# Side-chain replacements in a nanobody against a Hyalangium DUF5666 protein

A binder at this site had to cover exposed aromatic rings while accommodating the acidic and basic side chains around them, which are costly to strip of water. The target was a DUF5666 domain-containing protein from Hyalangium, possibly a single domain of it, and the binder was a nanobody. All structures and binding effects here were computed, and none was measured.

Target sequence: MGTLGLVSMPALAQEPPAEVRSLREVSGPITAVNLRGGTVTVELEQANERVELRVDGDTTIFLPGRTGHLADLKAGQRVRAAYEPRERIWVAQWIELLEP

Starting nanobody: QVQLVESGGGLVQAGGSLRLSCAASGFTGSIAPAYWYRQAPGKEREWVAAINFNGDATRYADSVKGRFTISRDNAKNTVYLQMNSLKPEDTAVYYCNVHLRVGVGLIESYWGQGTQVTVSA

This is the structural model for those sequences.
């Protein structure tokens, strides 16, 4: 049982941190795009809820065959998006247009 | 247990090329968007490239446009970075970052351990 050697184990390497972050993925129609405020609101049809996501310079917007900007998104389009849930500001990590 | 294995780094002369690979294993979902980042000594980690799930949409940092190409092989769960016309300024540790769908509405973002790229003048 539990017989541990007295030989020191080597210390774990302290090189670049490997980290895992949990994100939420949502999908549904866009209900609002706020270009000045830098946000997009997505409706979760099954939950009758809306998620307002901030879009910033680190957000990747994937369009068919290219990347784009918030101005390329419009209400009524269907998207999927991933964001990190935080207390006050939910920043989208990426948004992908599902329907042209 | 999810594992990311980065490879393909090394020492190369300016003007040369390298191809980095980032292979993901140990999961039952799919790779969603994937990214390459780099961190030079004494500098903050910076984004380099992004690719969507299908591989048809890519984006690059201005400093690497026209020289670097991100691609993926979903059958092998591998993301690549082809680096051409390398400059000493490209010297850094390169990290892959992959997003994995691991459940309904749940994505986990994983980082590799990094691979060193050194470009000599």

Residues are numbered sequentially along each chain, without an antibody numbering scheme. At the start, the binder's CDR3 and the framework just after it paired backbone to backbone with the target strand from E19 to E25. CDR1 lay against target F62 and W94, and CDR2 reached target F62 and the loop from G65 to T67.

## 1. N52Y

With N52Y in CDR2, predicted binding fell relative to the starting design. The asparagine had rested against target F62 and hydrogen-bonded to target E96. Tyrosine did both and added packing against E96. Nearby, binder T58 and R59 gained hydrogen bonds, but binder D56 lost its hold on target G65, so the larger ring may have unsettled the loop.

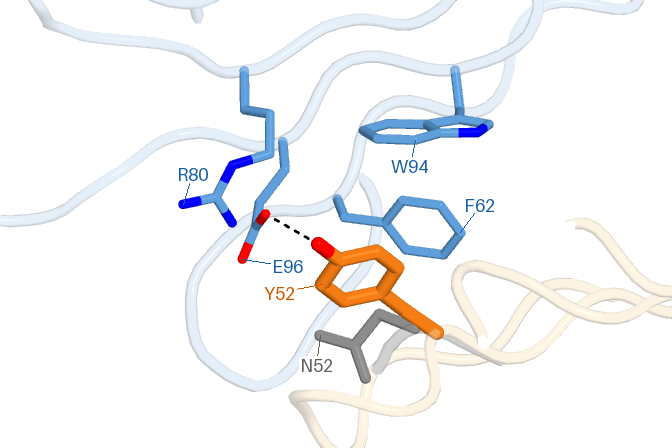
N52Y near target F62, R80, W94 and E96, with the old side chain gray, the new one orange and target residues blue. Here and below, any dashes link polar atoms that lie close in one sampled model; a bond that most other predictions lack is treated as absent in the text.

## 2. T58Y

Following T58Y in CDR2, the modelled complex was less stable than the starting one. Threonine and tyrosine alike only grazed target T67, so the extra bulk bought no new contact. Binder D56 again lost its hydrogen bond to the backbone of target G65, a possible source of the cost.

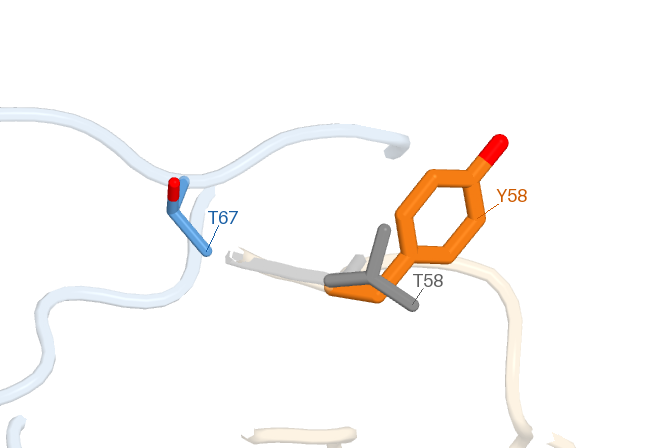
T58Y beside target T67.

## 3. E108H

E108H in CDR3 left the binder no more or less sticky in the prediction. Histidine kept the glutamate's contact with target V20 and also reached target S22, while binder T58 gained a backbone hydrogen bond to target T67. The negative charge seemed dispensable here. The starting design remained the best so far.

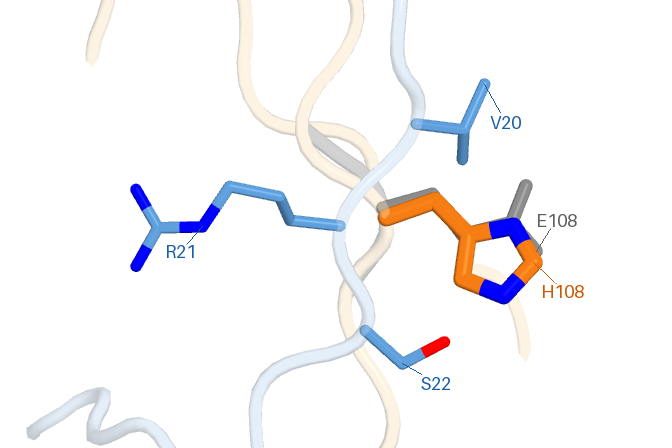
E108H beside target V20, R21 and S22.

## 4. N52Y, A57P and E108H

Together, N52Y, A57P and E108H were predicted to enhance affinity over the starting design. In CDR2, alanine 57 had touched target F62 and R66, and proline extended this to G65 and T67. Binder Y52 met target F62 and E96, and binder H108 stayed against target V20. The binder's N-terminus also settled onto target P17 and A18, although binder D56 let go of target G65.

Proline restricts the backbone and may have shaped CDR2 to suit the tyrosine. It was never tested alone, however, so the gain belonged to the combination. All three replacements were carried forward.

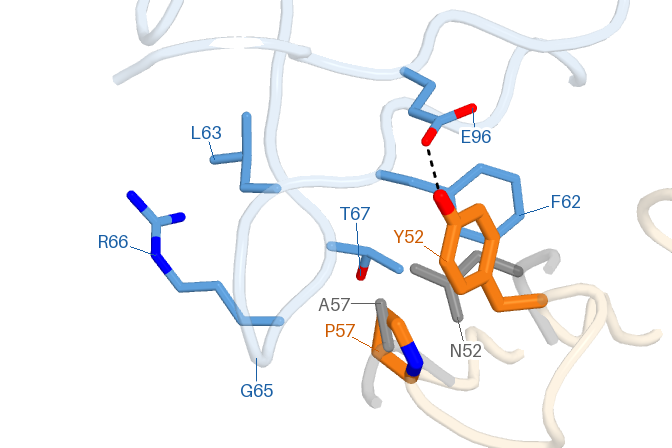
A57P and N52Y with target F62, L63, G65, R66, T67 and E96.

## 5. H99N

Per the model, H99N in CDR3 moved binding upward from the best design so far. Histidine had hydrogen-bonded to target W94, whereas asparagine simply lay against it. Binder A32 now reached W94 too, and binder Y35 engaged target T60, while binder R59 lost its hydrogen bond to T60 and binder Q113 left target P16. The smaller side chain may have let CDR1 close in around the tryptophan. H99N was kept.

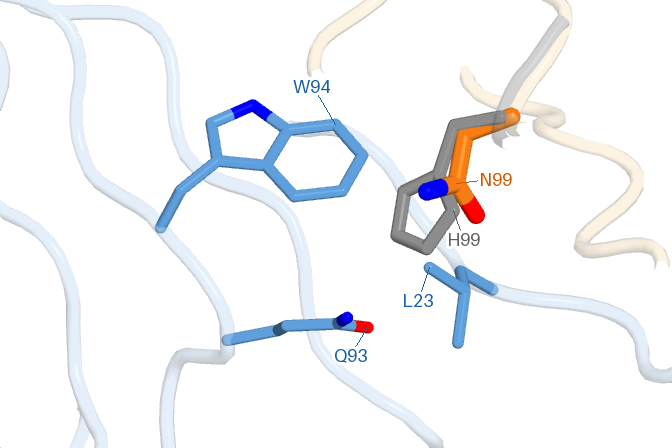
H99N with target L23, Q93 and W94.

## 6. P33R, G105R and L106I

After P33R, G105R and L106I, the predicted complex was far less stable, and the binder shifted on the target. In CDR1, proline 33 had touched both target F62 and W94. Arginine kept W94 and formed a salt bridge with target E96, but it gave up F62 and sat near the like charge of target R80. In CDR3, binder R105 retained the backbone bond to target E25, and position 106 remained peripheral. Disturbance of the aromatic patch was a plausible cause, though the replacements were not separated.

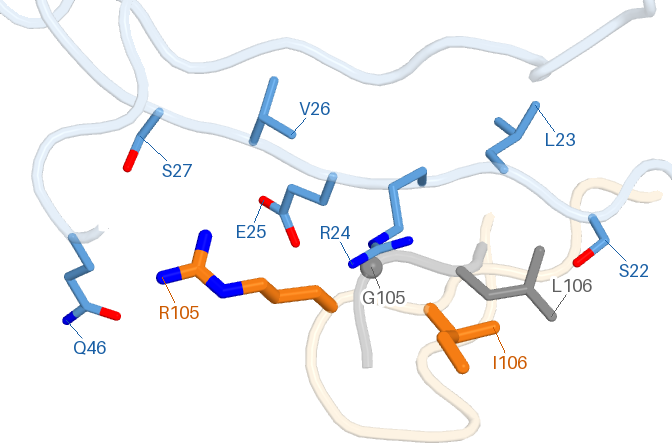
G105R and L106I along target S22 to S27 and Q46, with the old binder laid onto the new pose.

## 7. A32F, T58Y and R59H

A32F, T58Y and R59H made the binder much less sticky in the model, which found no reliable placement for it. Binder A32 had fitted against target W94, where phenylalanine might have been too large. Binder R59 had hydrogen-bonded to the backbone of target G57 and T59 and lain across T60 and T67, a span that histidine would struggle to cover. T58Y had already been unfavorable alone in the starting design.

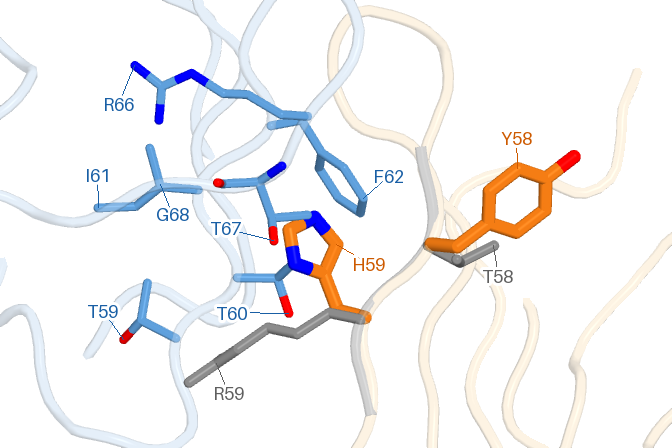
R59H and T58Y near target T59 to F62 and R66 to G68, with the variant laid onto the earlier design's pose.

## 8. I51D

I51D in CDR2 was predicted to reduce affinity sharply, leaving no trustworthy binding arrangement. The isoleucine had hardly touched target F62, so interface contacts did not explain the loss. This position usually points into a nanobody's core, where a buried charge could disrupt the support for CDR2.

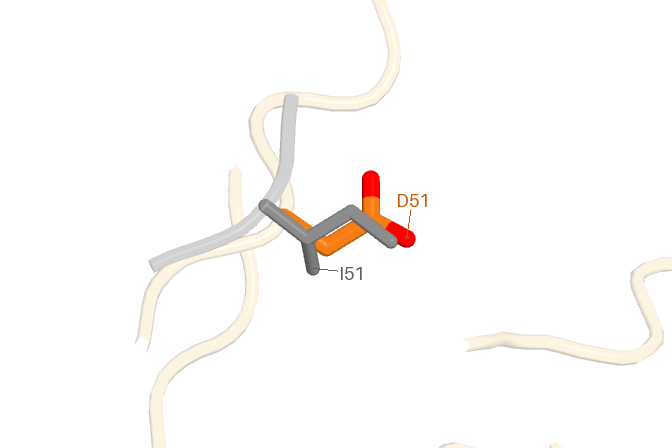
I51D, with the variant laid onto the earlier design's pose and no target residue close enough to be drawn.

## 9. P33A, Y35H and I51R

With P33A, Y35H and I51R, computed binding dropped steeply, and the binder could not be placed with confidence. Binder P33 had covered target F62 and W94, and binder Y35 had contacted target T60, Q93 and W94. Both CDR1 replacements offered less nonpolar surface to this patch. I51R again put a charge at a probably inward-facing position, and any of the three could have contributed.

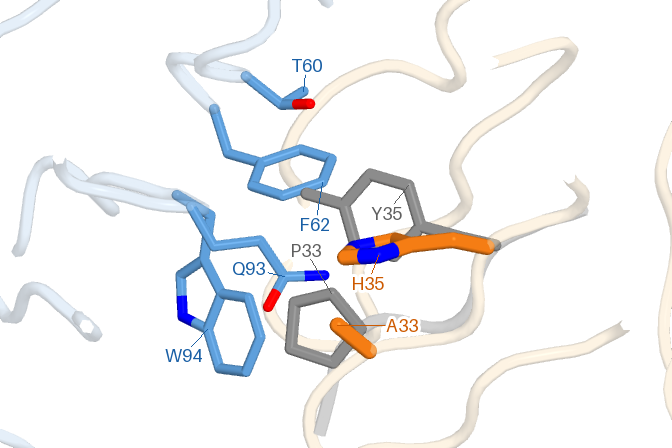
Y35H and P33A near target T60, F62, Q93 and W94, with the variant laid onto the earlier design's pose.

## 10. Y35F

Following Y35F in CDR1, the modelled complex was more stable than with the best design so far. Removing the hydroxyl ended this residue's hydrogen bonds to target T60 and the Q93 backbone, but the ring stayed against Q93 and W94. Binder R59 regained its hydrogen bond to T60, while binder Q3 lost one to the backbone of target E15. The ring appeared to be the useful part, and the hydroxyl may have competed with R59 for T60. Y35F was carried forward.

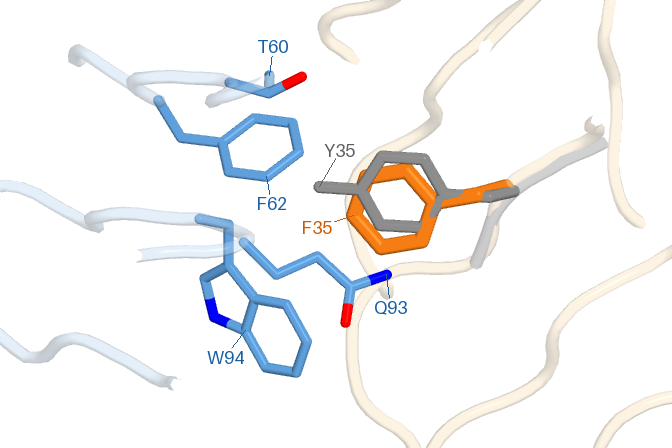
Y35F with target T60, F62, Q93 and W94.

## 11. A50S, T58S and G105Y

A50S, T58S and G105Y left the binder far less sticky in the prediction and shifted its pose. In CDR2, serine 50 lost the alanine's contact with target T60, and serine 58 had no lasting partner. Binder Y105 kept the backbone bond to target E25 and added a hydrogen bond and packing with target Q46.

Binder F35 and W47 picked up target F62, but binder A32, P33 and F35 lost their contacts with target W94, F62 and Q93, respectively. The new contacts apparently did not make up for the original fit.

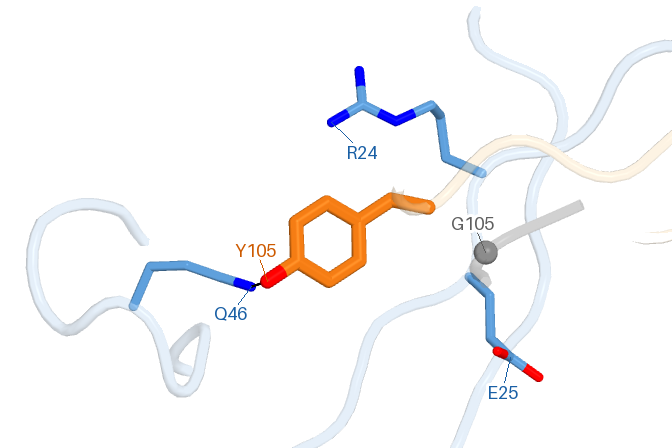
G105Y with target R24, E25 and Q46.

## 12. F35I, R59E and I107L

F35I, R59E and I107L were predicted to weaken binding greatly, and no dependable pose emerged. F35I removed the ring that had lain against target Q93 and W94. R59E put an acid where arginine had donated hydrogen bonds to target G57, T59 and T60, close to the acidic target D58. I107L reshaped the CDR3 side chain nestled among target L23, E25 and W94. Their separate costs remained unknown.

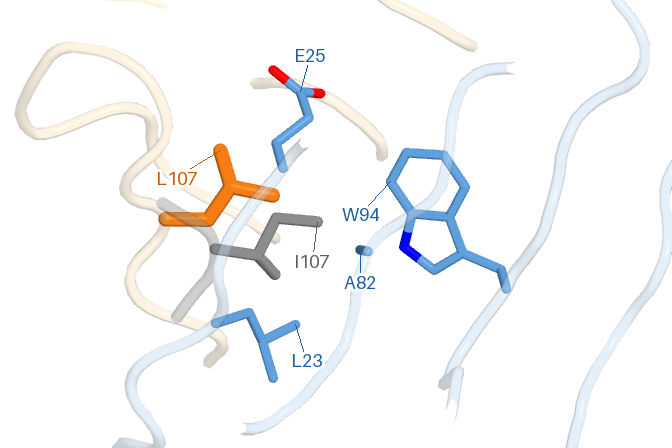
I107L with target L23, E25, A82 and W94.

## 13. N97G

Per the model, N97G at the base of CDR3 moved binding far downward. Asparagine had hydrogen-bonded to target Q93, and glycine made no steady contact. Framework Y37 of the binder lost its bond to Q93 as well. This suggested a small cooperative polar network, although glycine may also have loosened the binder's backbone.

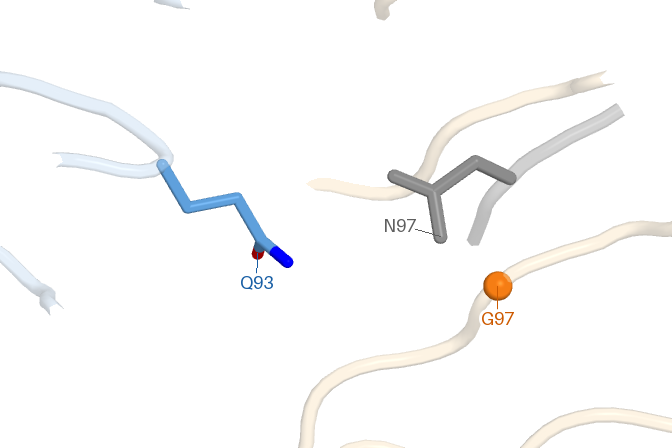
N97G beside target Q93.

## 14. F35L, Y52F and Y110E

After F35L, Y52F and Y110E, the computed complex was much less stable and its geometry uncertain. Leucine replaced the flat ring beside target Q93 and W94. Y52F removed the hydroxyl available for bonding to target E96, and Y110E put a charge where a CDR3 ring had covered the nonpolar target A18 and V20. Each was a plausible liability, but none was isolated.

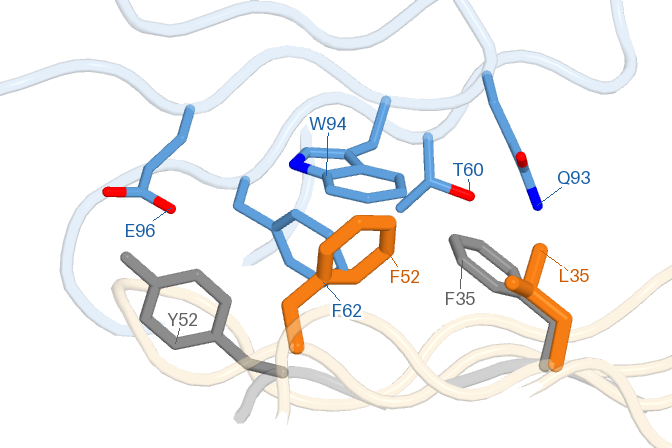
Y52F and F35L near target T60, F62, Q93, W94 and E96, with the variant laid onto the earlier design's pose.

## 15. P57W, R101Y and S109Q

P57W, R101Y and S109Q made the binder far less sticky in the model, with no convincing docked position. Tryptophan may have been too bulky for the proline's place against target F62 and G65 to T67. R101Y removed the CDR3 salt bridge to target E25, along with a like charge near target R80. S109Q enlarged a residue that had paired with the backbone of target R21 and touched L23. The loss could not be assigned to any one of them.

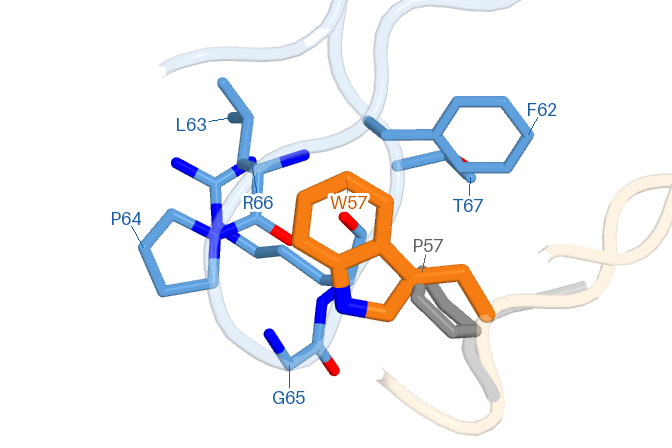
P57W near target F62 to T67, with the variant laid onto the earlier design's pose.

## 16. H108F

H108F in CDR3 was predicted to roughly preserve affinity. Phenylalanine rested against target V20, as histidine and glutamate had before it, suggesting little chemical preference at this position. Histidine was retained.

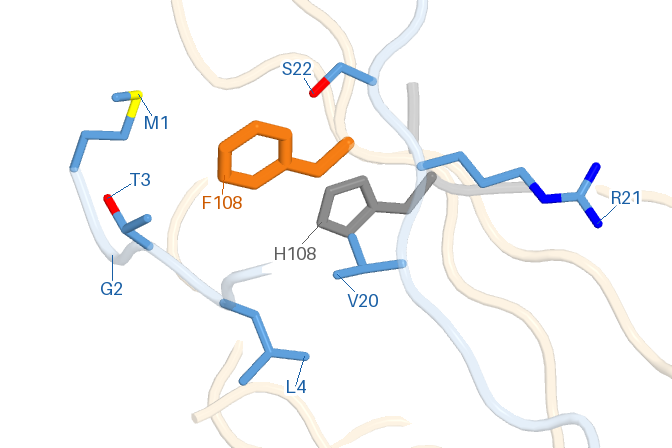
H108F with target M1 to L4 and V20 to S22.

## What the predictions favor at this site

The best design overall was variant 10, carrying Y35F, N52Y, A57P, H99N and E108H. Its modelled interface was confident, and its predicted binding was far better than that of the start.

Final nanobody: QVQLVESGGGLVQAGGSLRLSCAASGFTGSIAPAFWYRQAPGKEREWVAAIYFNGDPTRYADSVKGRFTISRDNAKNTVYLQMNSLKPEDTAVYYCNVNLRVGVGLIHSYWGQGTQVTVSA

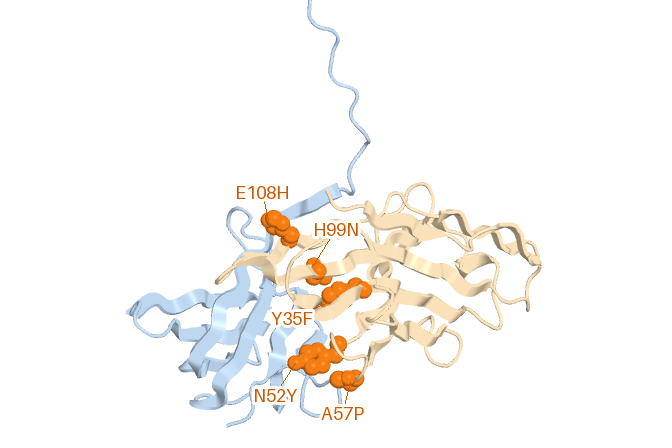
The whole final complex, with the target pale blue, the binder pale orange and side chains that differ from the start shown as orange spheres.

The predictions favored a binder that paired with the target's E19 to E25 strand through backbone bonds at positions 105, 107, 109 and 111, with binder R101 meeting target E25. Target W94 was surrounded by compact or nonpolar side chains at binder A32, P33, F35, N99 and I107. Single replacements supported phenylalanine over tyrosine at 35, asparagine over histidine at 99, and keeping N97 as a polar partner for target Q93.

In CDR2, binder Y52 and P57 covered target F62, though the tyrosine was favored only in combination. Binder R59 supplied a long hydrogen-bond donor for the target's G57 to T60 segment. Position 108 tolerated acidic, polar and aromatic side chains.

The clearest things to avoid were aspartate at binder position 51, glycine at 97 and tyrosine at 58. On the weaker evidence of combined replacements, the predictions also disfavored losing F35, P33 or R59, enlarging G105, and adding bulk at 32 or 57.